Nanobody variants against a cyanobacterial DUF433 protein

This site asks a binder to cover a greasy patch while satisfying the charged groups beside it. The target is a DUF433 domain-containing protein from Cyanophyceae, and its largely helical surface sets phenylalanine, methionine and tyrosine side chains next to a run of carboxylates. All structures and binding outcomes here are computed predictions, not measurements.

Target sequence: MTSSFNEKAEKATIARTERGLTIAGTRITLYDVMDYVTEQYPPKFIRAMLNLTDEQVNDALSYIETHRQEVEAEYQLVLKEAEELRQYYEEQNRELVEKIAKMPPPPGREAAWEKLQLQKARLRAKLEPQT

Starting nanobody, 120 residues: QWQLVESGGGLVQAGGSLRLSCTASGFTFSLYIMGWYRQTAGNEREWVALILPTGEAFYADSVKGRFTISRDNAKNTVYLQMNSLKPEDTAVYYCTAQERINNRLQHTYWGQGTPVTVSS

In silico complex, binder last:
């Protein structure tokens, strides 16, 4: 771009994309920023966690402050949709896991089947909190 | 097996000071964001102070200027120096170790909590 310096200075720092309100030049949405704003984390912490510049964080926070009602409403909708998707995939996954758990081991593959069940038990134990 | 063990809580008069300590074992301490959260009766836990592996520290507005977090990677220990304590600081204080996963904080390890009571 022959005039990229001037174009960059005139471009919106927050843009609406198919992901929603987004920090220009990144894939970070204002809903990502809201995760930290709602917990009252300071701007420099948000910058560190989202790998943004100070200017990008300040522009995002300024936009949120001046458009608080709009951003909050969209944030709550994103949270609701994310929870609905999580529940949907958890149900689909549970149904599949239960169906597989009731199947007999494939004939001639009993040793491989046992190895798979052991690997699943090891992974489950690794992810559980220690007491 | 991982462990976070807090110490230093207790009863103190308003305006006084306490120093909390939290010693970690069973994980690579120097790689984690260490922190302190607190919980008052009937409320959710809230963050108080966080310190990055690099030593950069962050504070909630309610404690800024009064509390100081620090870490000693050689001793696997994080500290919270609490000065000018107020009755509002009364809570159970929890040590945490966190990591960033997909731009979100993940609370990987929690201590058992150490109670702090500030009387007026």
């Amino acid at each position: 771009m022959t005039s990229s310096f001037n174009e960059k200075a005139e471009k919106a720092t927050i843009a609406r994309t198919e992901r929603g309100l987004t920090i220009a030049g990144t894939r970070i949405t204002l809903y990502d920023v809201m995760d930290y704003v709602t917990e009252q984390y300071p701007p420099k912490f948000i910058r560190a966690m989202l790998n943004l510049t100070d200017e990008q964080v300040n522009d995002a926070l300024s936009y949120i402050e001046t458009h608080r009602q709009e951003v909050e409403a969209e944030y709550q909708l994103v949270l609701k949709e994310a929870e609905e998707l999580r529940q949907y995939y958890e149900e689909q996954n549970r149904e599949l896991v239960e169906k597989i758990a009731k199947m007999p081991p494939p004939p001639g593959r009993e040793a491989a089947w046992e190895k798979l069940q052991l690997q699943k038990a090891r992974l489950r134990a690794k992810l559980e909190p220690q007491t | 097996q991982w462990q976070l063990v807090e110490s230093g809580g207790g009863l103190v008069q308003a305006g006084g000071s306490l120093r909390l300590s939290c010693t970690a074992s069973g994980f690579t301490f120097s790689l984690y964001i260490m922190g302190w959260y607190r919980q008052t009766a009937g409320n959710e836990r809230e963050w108080v102070a966080l310190i990055l592996p690099t030593g950069e520290a962050f504070y909630a507005d309610s404690v800024k200027g009064r509390f100081t977090i620090s870490r000693d990677n050689a001793k696997n220990t994080v500290y919270l120096q609490m000065n000018s304590l107020k009755p509002e600081d009364t809570a159970v204080y929890y040590c945490t170790a966190q990591e960033r996963i997909n731009n979100r904080l993940q609370h990987t390890y929690w201590g058992q909590g150490t109670p702090v009571t500030v009387s007026s």

Numbering is sequential along each chain and follows no antibody scheme. At the start, the binder's Ile33 in CDR1, Leu50 and Phe58 in CDR2, and framework residues Tyr37 and Trp47 meet the target between Gln40 and Met49. CDR3 shares this surface and reaches on to target Asp35 and Tyr36.

Arg100 to Gln, in CDR3: a probable large improvement over the start. The arginine lies against target Met49 and hydrogen bonds to its backbone. Glutamine keeps these contacts and adds a hydrogen bond to target Tyr36. The pose shifts, bringing binder Leu52, Asn103 and Arg104 against target Phe45, Ile28 and Asp35, respectively, while binder Leu105 leaves Phe45. A shorter, neutral side chain that both donates and accepts hydrogen bonds seems to suit this spot. The candidate becomes the running best.

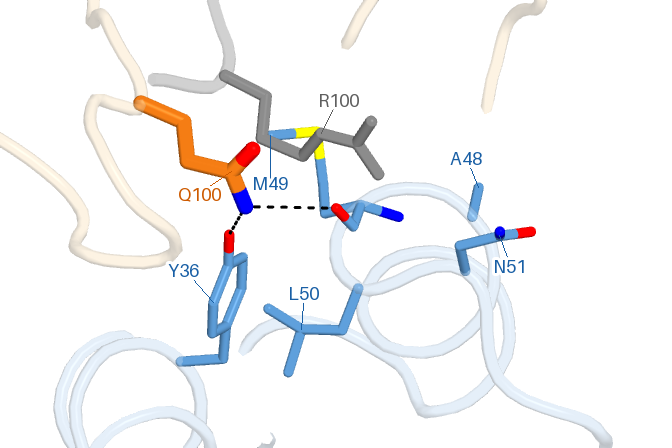
Binder Arg100 to Gln near target Tyr36 and Met49, with the old side chain gray, the new one orange and target residues blue. The close-ups each come from a single predicted structure, whose polar contacts are dashed; only those that persist from model to model count as bonds in the text.

There is reason to expect that Gln106 to Asp, in CDR3, makes binding much weaker. The glutamine has no lasting target contact, yet the aspartate variant cannot be placed reliably. Direct contacts do not explain this, though added negative charge may be unwelcome in a loop facing carboxylates. Gln106 stays.

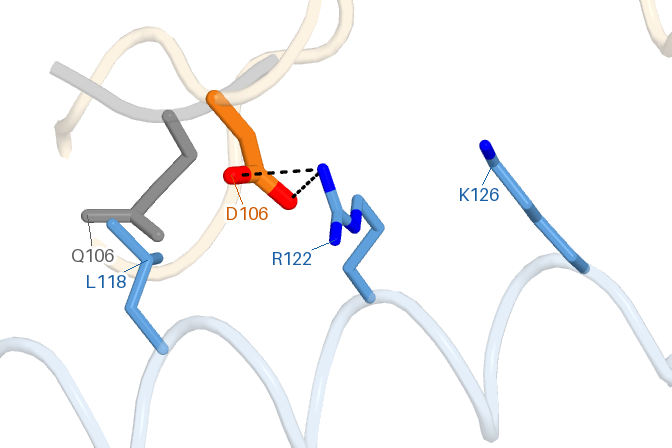
Binder Gln106 to Asp, with target Leu118, Arg122 and Lys126.

On this prediction, Leu52 to Phe, in CDR2, would make binding far weaker. Leucine rests on target Phe45 and Met49, whereas phenylalanine leaves the binding geometry uncertain. Both are hydrophobic, so the ring's size or rigidity is the likely difficulty. The replacement is dropped.

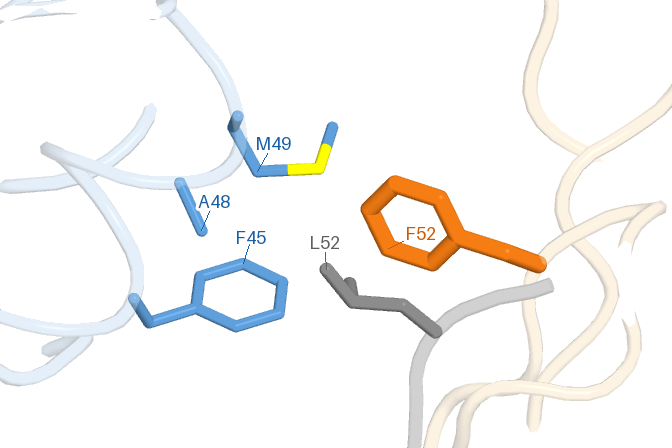
Binder Leu52 to Phe beside target Phe45, Ala48 and Met49.

The candidate combining Arg104 to Pro and Tyr109 to Val, both in CDR3, shows greatly reduced predicted binding. Arg104 forms salt bridges with target Asp32 and Asp35, while Tyr109 has no regular partner. No dependable complex emerges after the change. Proline removes the charge and constrains the backbone, making it the natural suspect, but the replacements are not tested separately. Neither is kept.

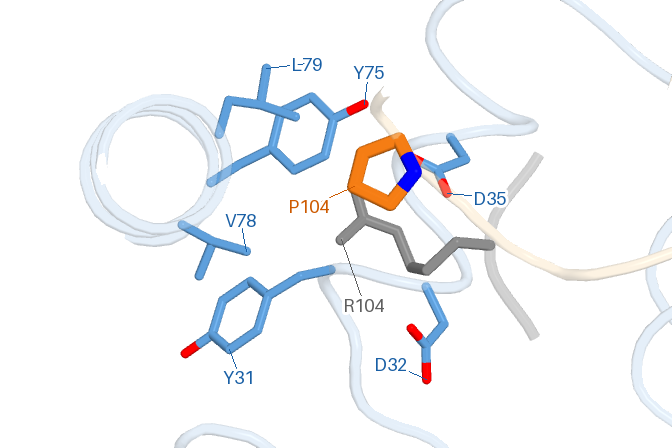
Binder Arg104 to Pro, overlaid on the earlier pose, near target Asp32 and Asp35.

With Ile33 to Asn and Asn103 to Asp, the modelled interaction loses much strength against the running best. Ile33 covers target Phe45 and Met49, and Asn103 sits against target Ile28, Asp32 and Leu50. The variant has no convincing placement and is set aside. A polar amide on the greasy patch could be responsible, as could a carboxylate beside Asp32.

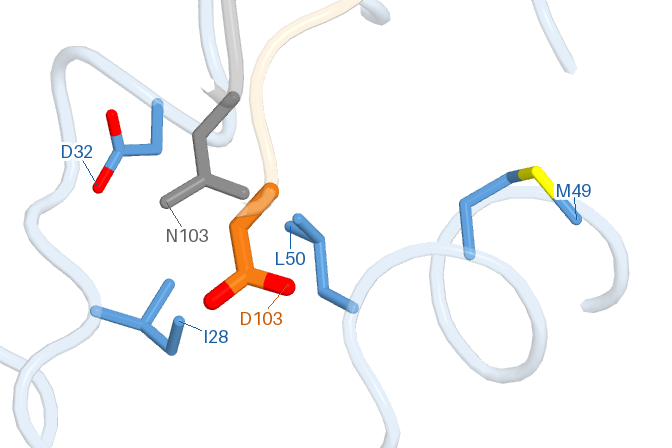
Binder Asn103 to Asp among target Ile28, Asp32 and Leu50.

Against the target, Tyr32 to Glu in CDR1 with Asn103 to Tyr is predicted to perform far worse than the running best. Binder position 32 makes no sustained contact in either form, and Tyr103 meets the same target residues as the asparagine. However, the pose moves and binder Arg104 loses its packing against target Asp35. The larger ring may displace CDR3, although an indirect effect of the glutamate is also possible. Both replacements are dropped.

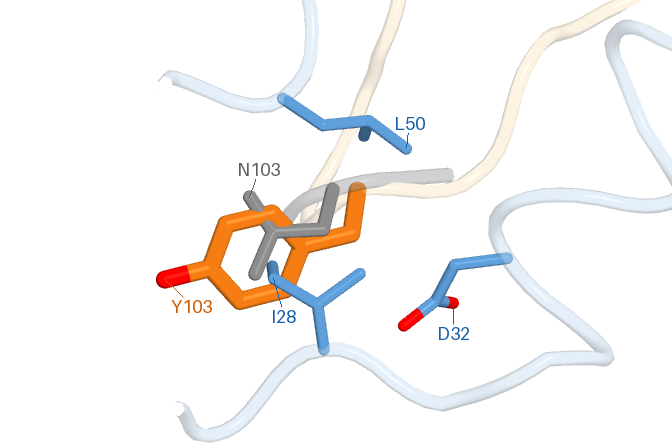
Binder Asn103 to Tyr among target Ile28, Asp32 and Leu50.

Leu52 to Ile with Glu99 to Arg in CDR3: a probable improvement. Isoleucine keeps the leucine's contacts with target Phe45 and Met49, and position 99 has no stable partner before or after. Elsewhere, binder Tyr37 gains a hydrogen bond to target Glu39. The different branching may fit better, or the charge reversal may suit the acidic surface at a distance. Neither can be credited alone, and both enter the running best.

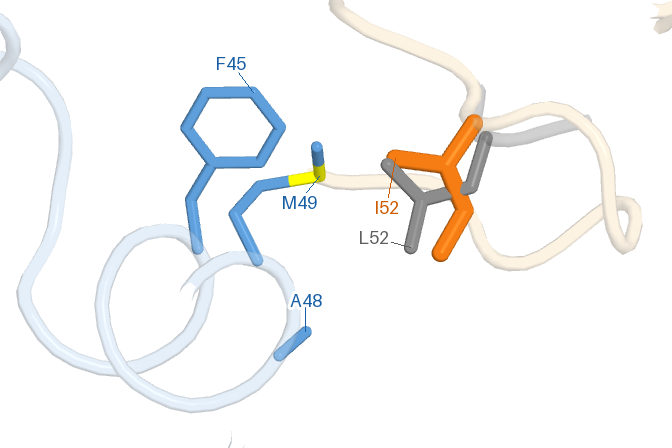
Binder Leu52 to Ile beside target Phe45, Ala48 and Met49.

Phe58 to Leu can be expected to make binding much weaker. The ring lies across target Lys44, Phe45 and Ala48, and with leucine the nanobody finds no well-defined position. The branched side chain may fit poorly where a flat ring lies comfortably. Phe58 stays.

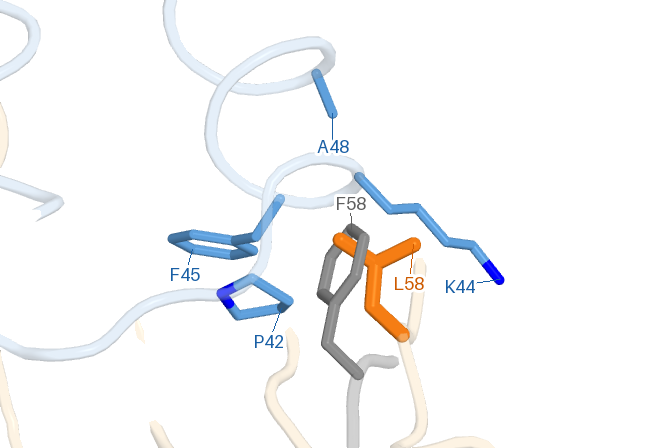
Binder Phe58 to Leu near target Pro42, Lys44, Phe45 and Ala48.

As modelled, Ile33 to Arg with Gln100 to Tyr would make binding far weaker. Ile33 touches target Phe45 and Met49, while Gln100 hydrogen bonds to target Tyr36 and the Met49 backbone. The new complex is too uncertain to read. A charge on the hydrophobic patch and a bulky ring in place of the amide are both plausible causes. Neither is carried forward.

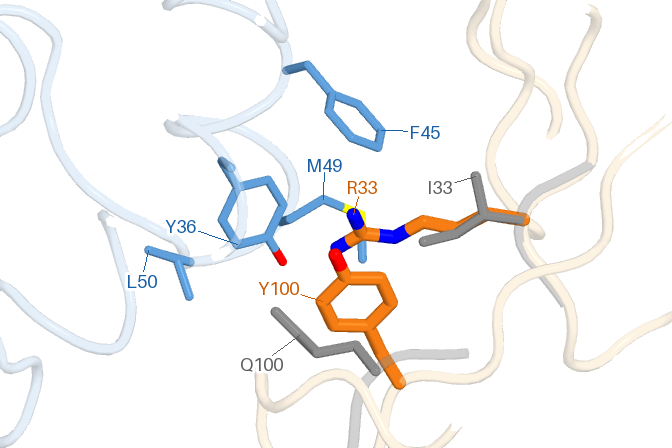
Binder Gln100 to Tyr and Ile33 to Arg, overlaid on the earlier pose, with target Tyr36, Phe45 and Met49.

The Gln98 to Arg variant, altered in CDR3, shows improved predicted binding. Glutamine hydrogen bonds to target Tyr41. Arginine preserves that bond and also reaches target Glu39, lying against it and forming a salt bridge. The gain probably comes from adding a charge pair without giving up the existing contact. This becomes the running best.

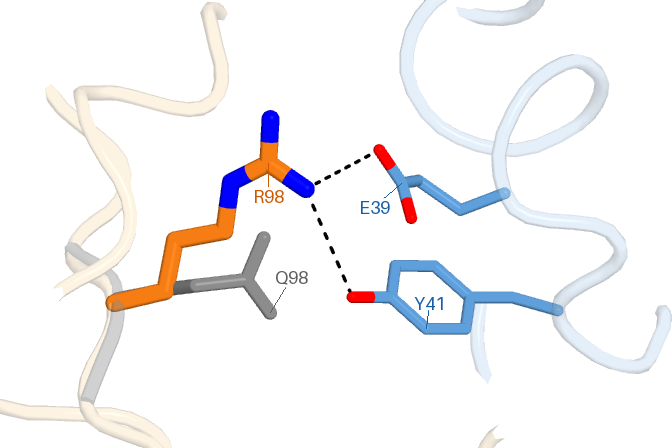
Binder Gln98 to Arg with target Glu39 and Tyr41.

With Arg98 to Asp, the computed interaction falls far below the running best. The contacts from this position to target Glu39 and Tyr41 disappear, as might be expected of a short side chain carrying the same charge as Glu39. The pose also shifts, and although binder Leu105 gains target Phe45, CDR3 loses contacts with target Ile28, Asp32 and Asp35. Arg98 is retained.

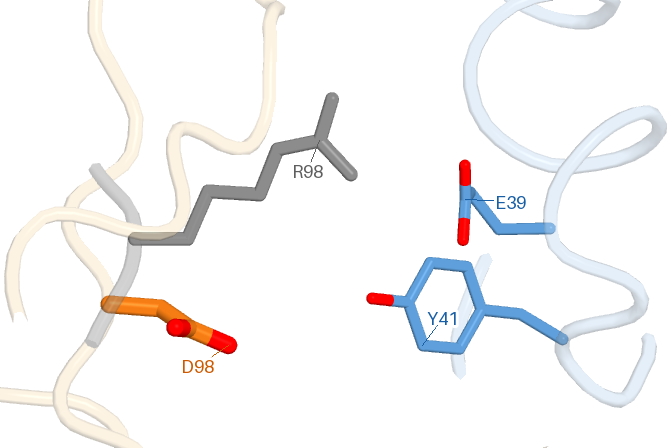
Binder Arg98 to Asp with target Glu39 and Tyr41.

The Phe58 to Ala variant is predicted to perform on par with the running best. Alanine touches target Pro42 and Phe45 where the ring touches Lys44 and Phe45. Binder Trp47, Pro53 and Glu56 pick up contacts, while binder Ile33 leaves Phe45 and binder Tyr37 and Arg98 lose their hydrogen bonds to target Tyr41. These changes may roughly cancel. The ring thus appears dispensable, and its loss alone cannot explain the leucine result. The running best keeps Phe58.

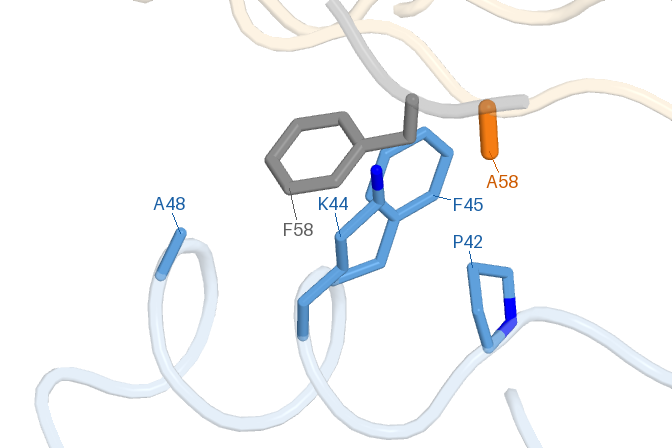
Binder Phe58 to Ala near target Pro42, Lys44 and Phe45.

Ile52 to Tyr: a probable large impairment. Isoleucine fits against target Phe45 and Met49, but tyrosine yields no trustworthy arrangement. Together with the phenylalanine result, this suggests limited room for an aromatic ring. Ile52 stays.

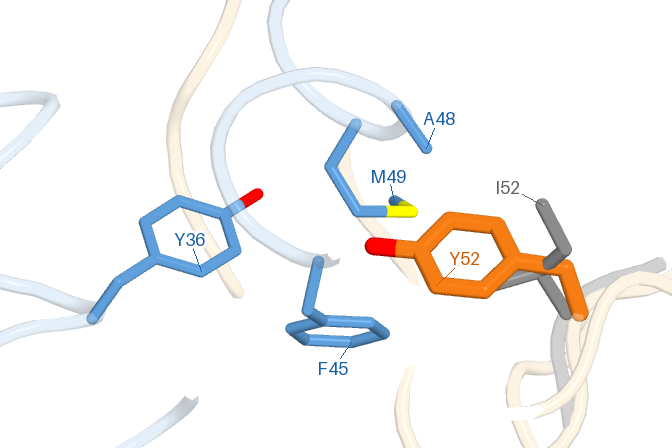
Binder Ile52 to Tyr, overlaid on the earlier pose, with target Tyr36, Phe45 and Met49.

There is reason to expect that Glu56 to Met, in CDR2, makes binding neither much stronger nor much weaker. The glutamate forms a salt bridge with target Arg47 in the starting design, but by now only grazes Arg47 and Ala48. Methionine brushes Ala48 in a shifted pose. The position seems peripheral, and Glu56 remains.

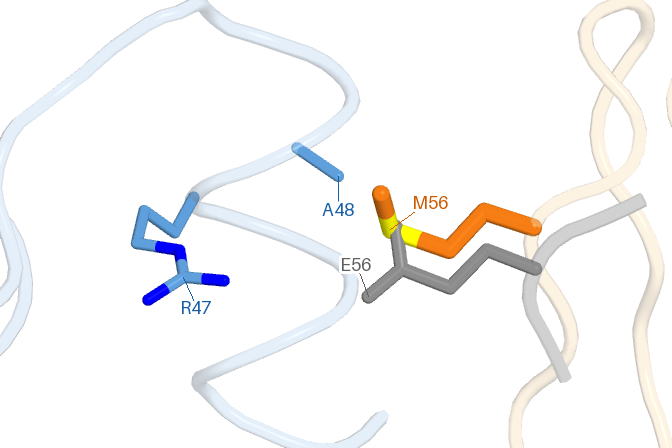
Binder Glu56 to Met near target Arg47 and Ala48.

On this prediction, Leu105 to Ser would weaken binding greatly. Leucine nestles against target Asp35, Tyr36 and Tyr41, and its backbone hydrogen bonds to Asp35. The serine variant has no reliable bound geometry. Serine could in principle make the same backbone bond, so the missing hydrophobic bulk is the likelier cause. Leu105 is kept.

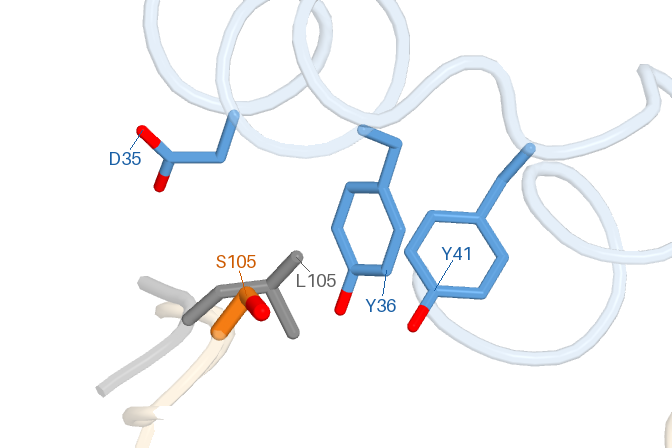
Binder Leu105 to Ser among target Asp35, Tyr36 and Tyr41.

The Ile33 to Leu variant shows essentially unchanged predicted binding. Either isomer covers target Phe45 and Met49, suggesting that hydrophobic bulk matters more here than exact branching. The running best retains isoleucine.

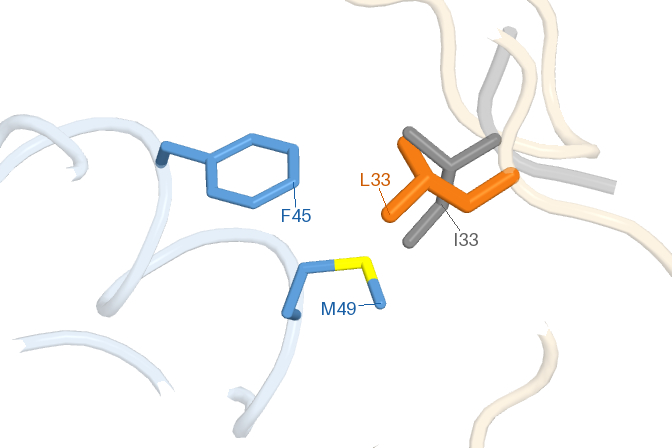
Binder Ile33 to Leu beside target Phe45 and Met49.

With Ile33 to Val and Ile52 to Phe, the modelled interaction loses a great deal of strength. Both positions still meet target Phe45 and Met49, and the ring adds target Ala48, but binder Arg104 no longer packs against target Asp32 and Asp35. An extra local contact may come at the cost of fit elsewhere. This agrees with the other aromatic replacements at 52, although valine may contribute. Neither is kept.

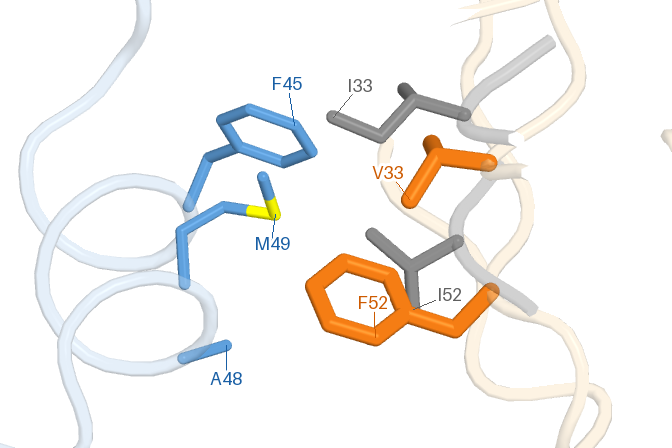
Binder Ile52 to Phe and Ile33 to Val with target Phe45, Ala48 and Met49.

Against the target, Ile52 to Val with Arg98 to Gln is expected to perform worse than the running best. Valine keeps target Phe45 but loses Met49. Glutamine holds the hydrogen bond to target Tyr41 and, along with binder Tyr37, gains packing on that residue, but the salt bridge to target Glu39 is gone. Either loss could explain the decline, and both replacements are dropped.

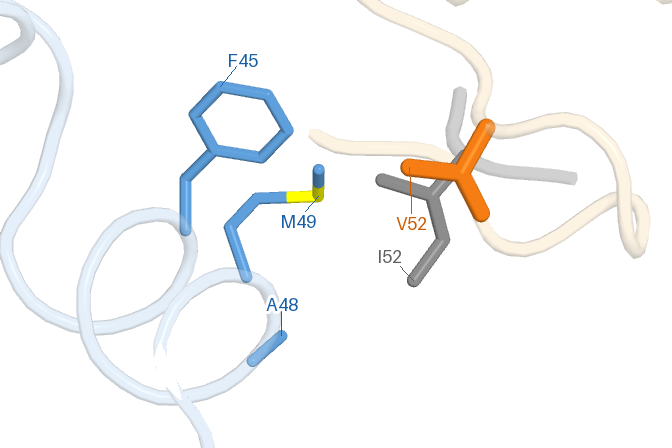
Binder Ile52 to Val beside target Phe45, Ala48 and Met49.

The best design overall carries Leu52 to Ile, Gln98 to Arg, Glu99 to Arg and Arg100 to Gln. It is predicted to bind far better than the start, with a confidently modelled interface.

Final sequence: QWQLVESGGGLVQAGGSLRLSCTASGFTFSLYIMGWYRQTAGNEREWVALIIPTGEAFYADSVKGRFTISRDNAKNTVYLQMNSLKPEDTAVYYCTARRQINNRLQHTYWGQGTPVTVSS

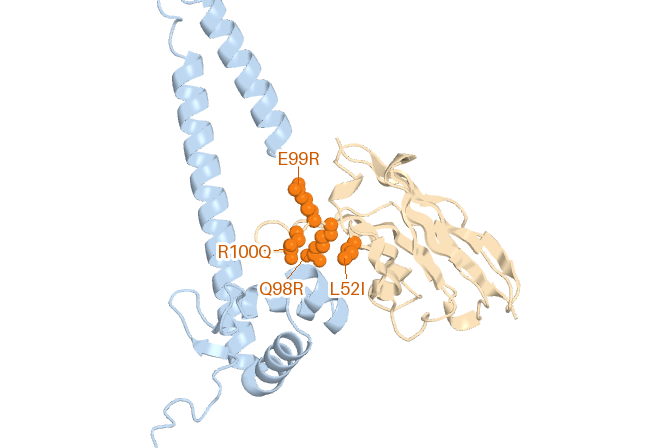
The whole final complex, with the target pale blue, the binder pale orange and side chains that differ from the start as orange spheres.

The predictions favor medium-sized aliphatic side chains over target Phe45 and Met49: isoleucine or leucine at binder position 33, and isoleucine at 52, though its advantage over leucine is not separated from that of Arg99. Binder Tyr37, Trp47 and Leu50, none of them varied, surround target Tyr41. In CDR3 the preferred residues are Arg98 for target Glu39 and Tyr41, Gln100 for target Tyr36 and the Met49 backbone, and a hydrophobic Leu105 against the target tyrosines. A small neutral Asn103 and a positive Arg104 also appear to suit the region of target Asp32 and Asp35, though that evidence comes from paired replacements.

The predictions argue against aromatic rings at binder position 52, aspartate at 98 or 106, serine at 105 and, less certainly, polar or charged residues at 33. Position 56 tolerates methionine, and position 58 accepts phenylalanine or alanine but not leucine. Overall, they favor closely fitted hydrophobic cover for the greasy patch, with hydrogen bonds to the tyrosines and positive charge facing the carboxylates.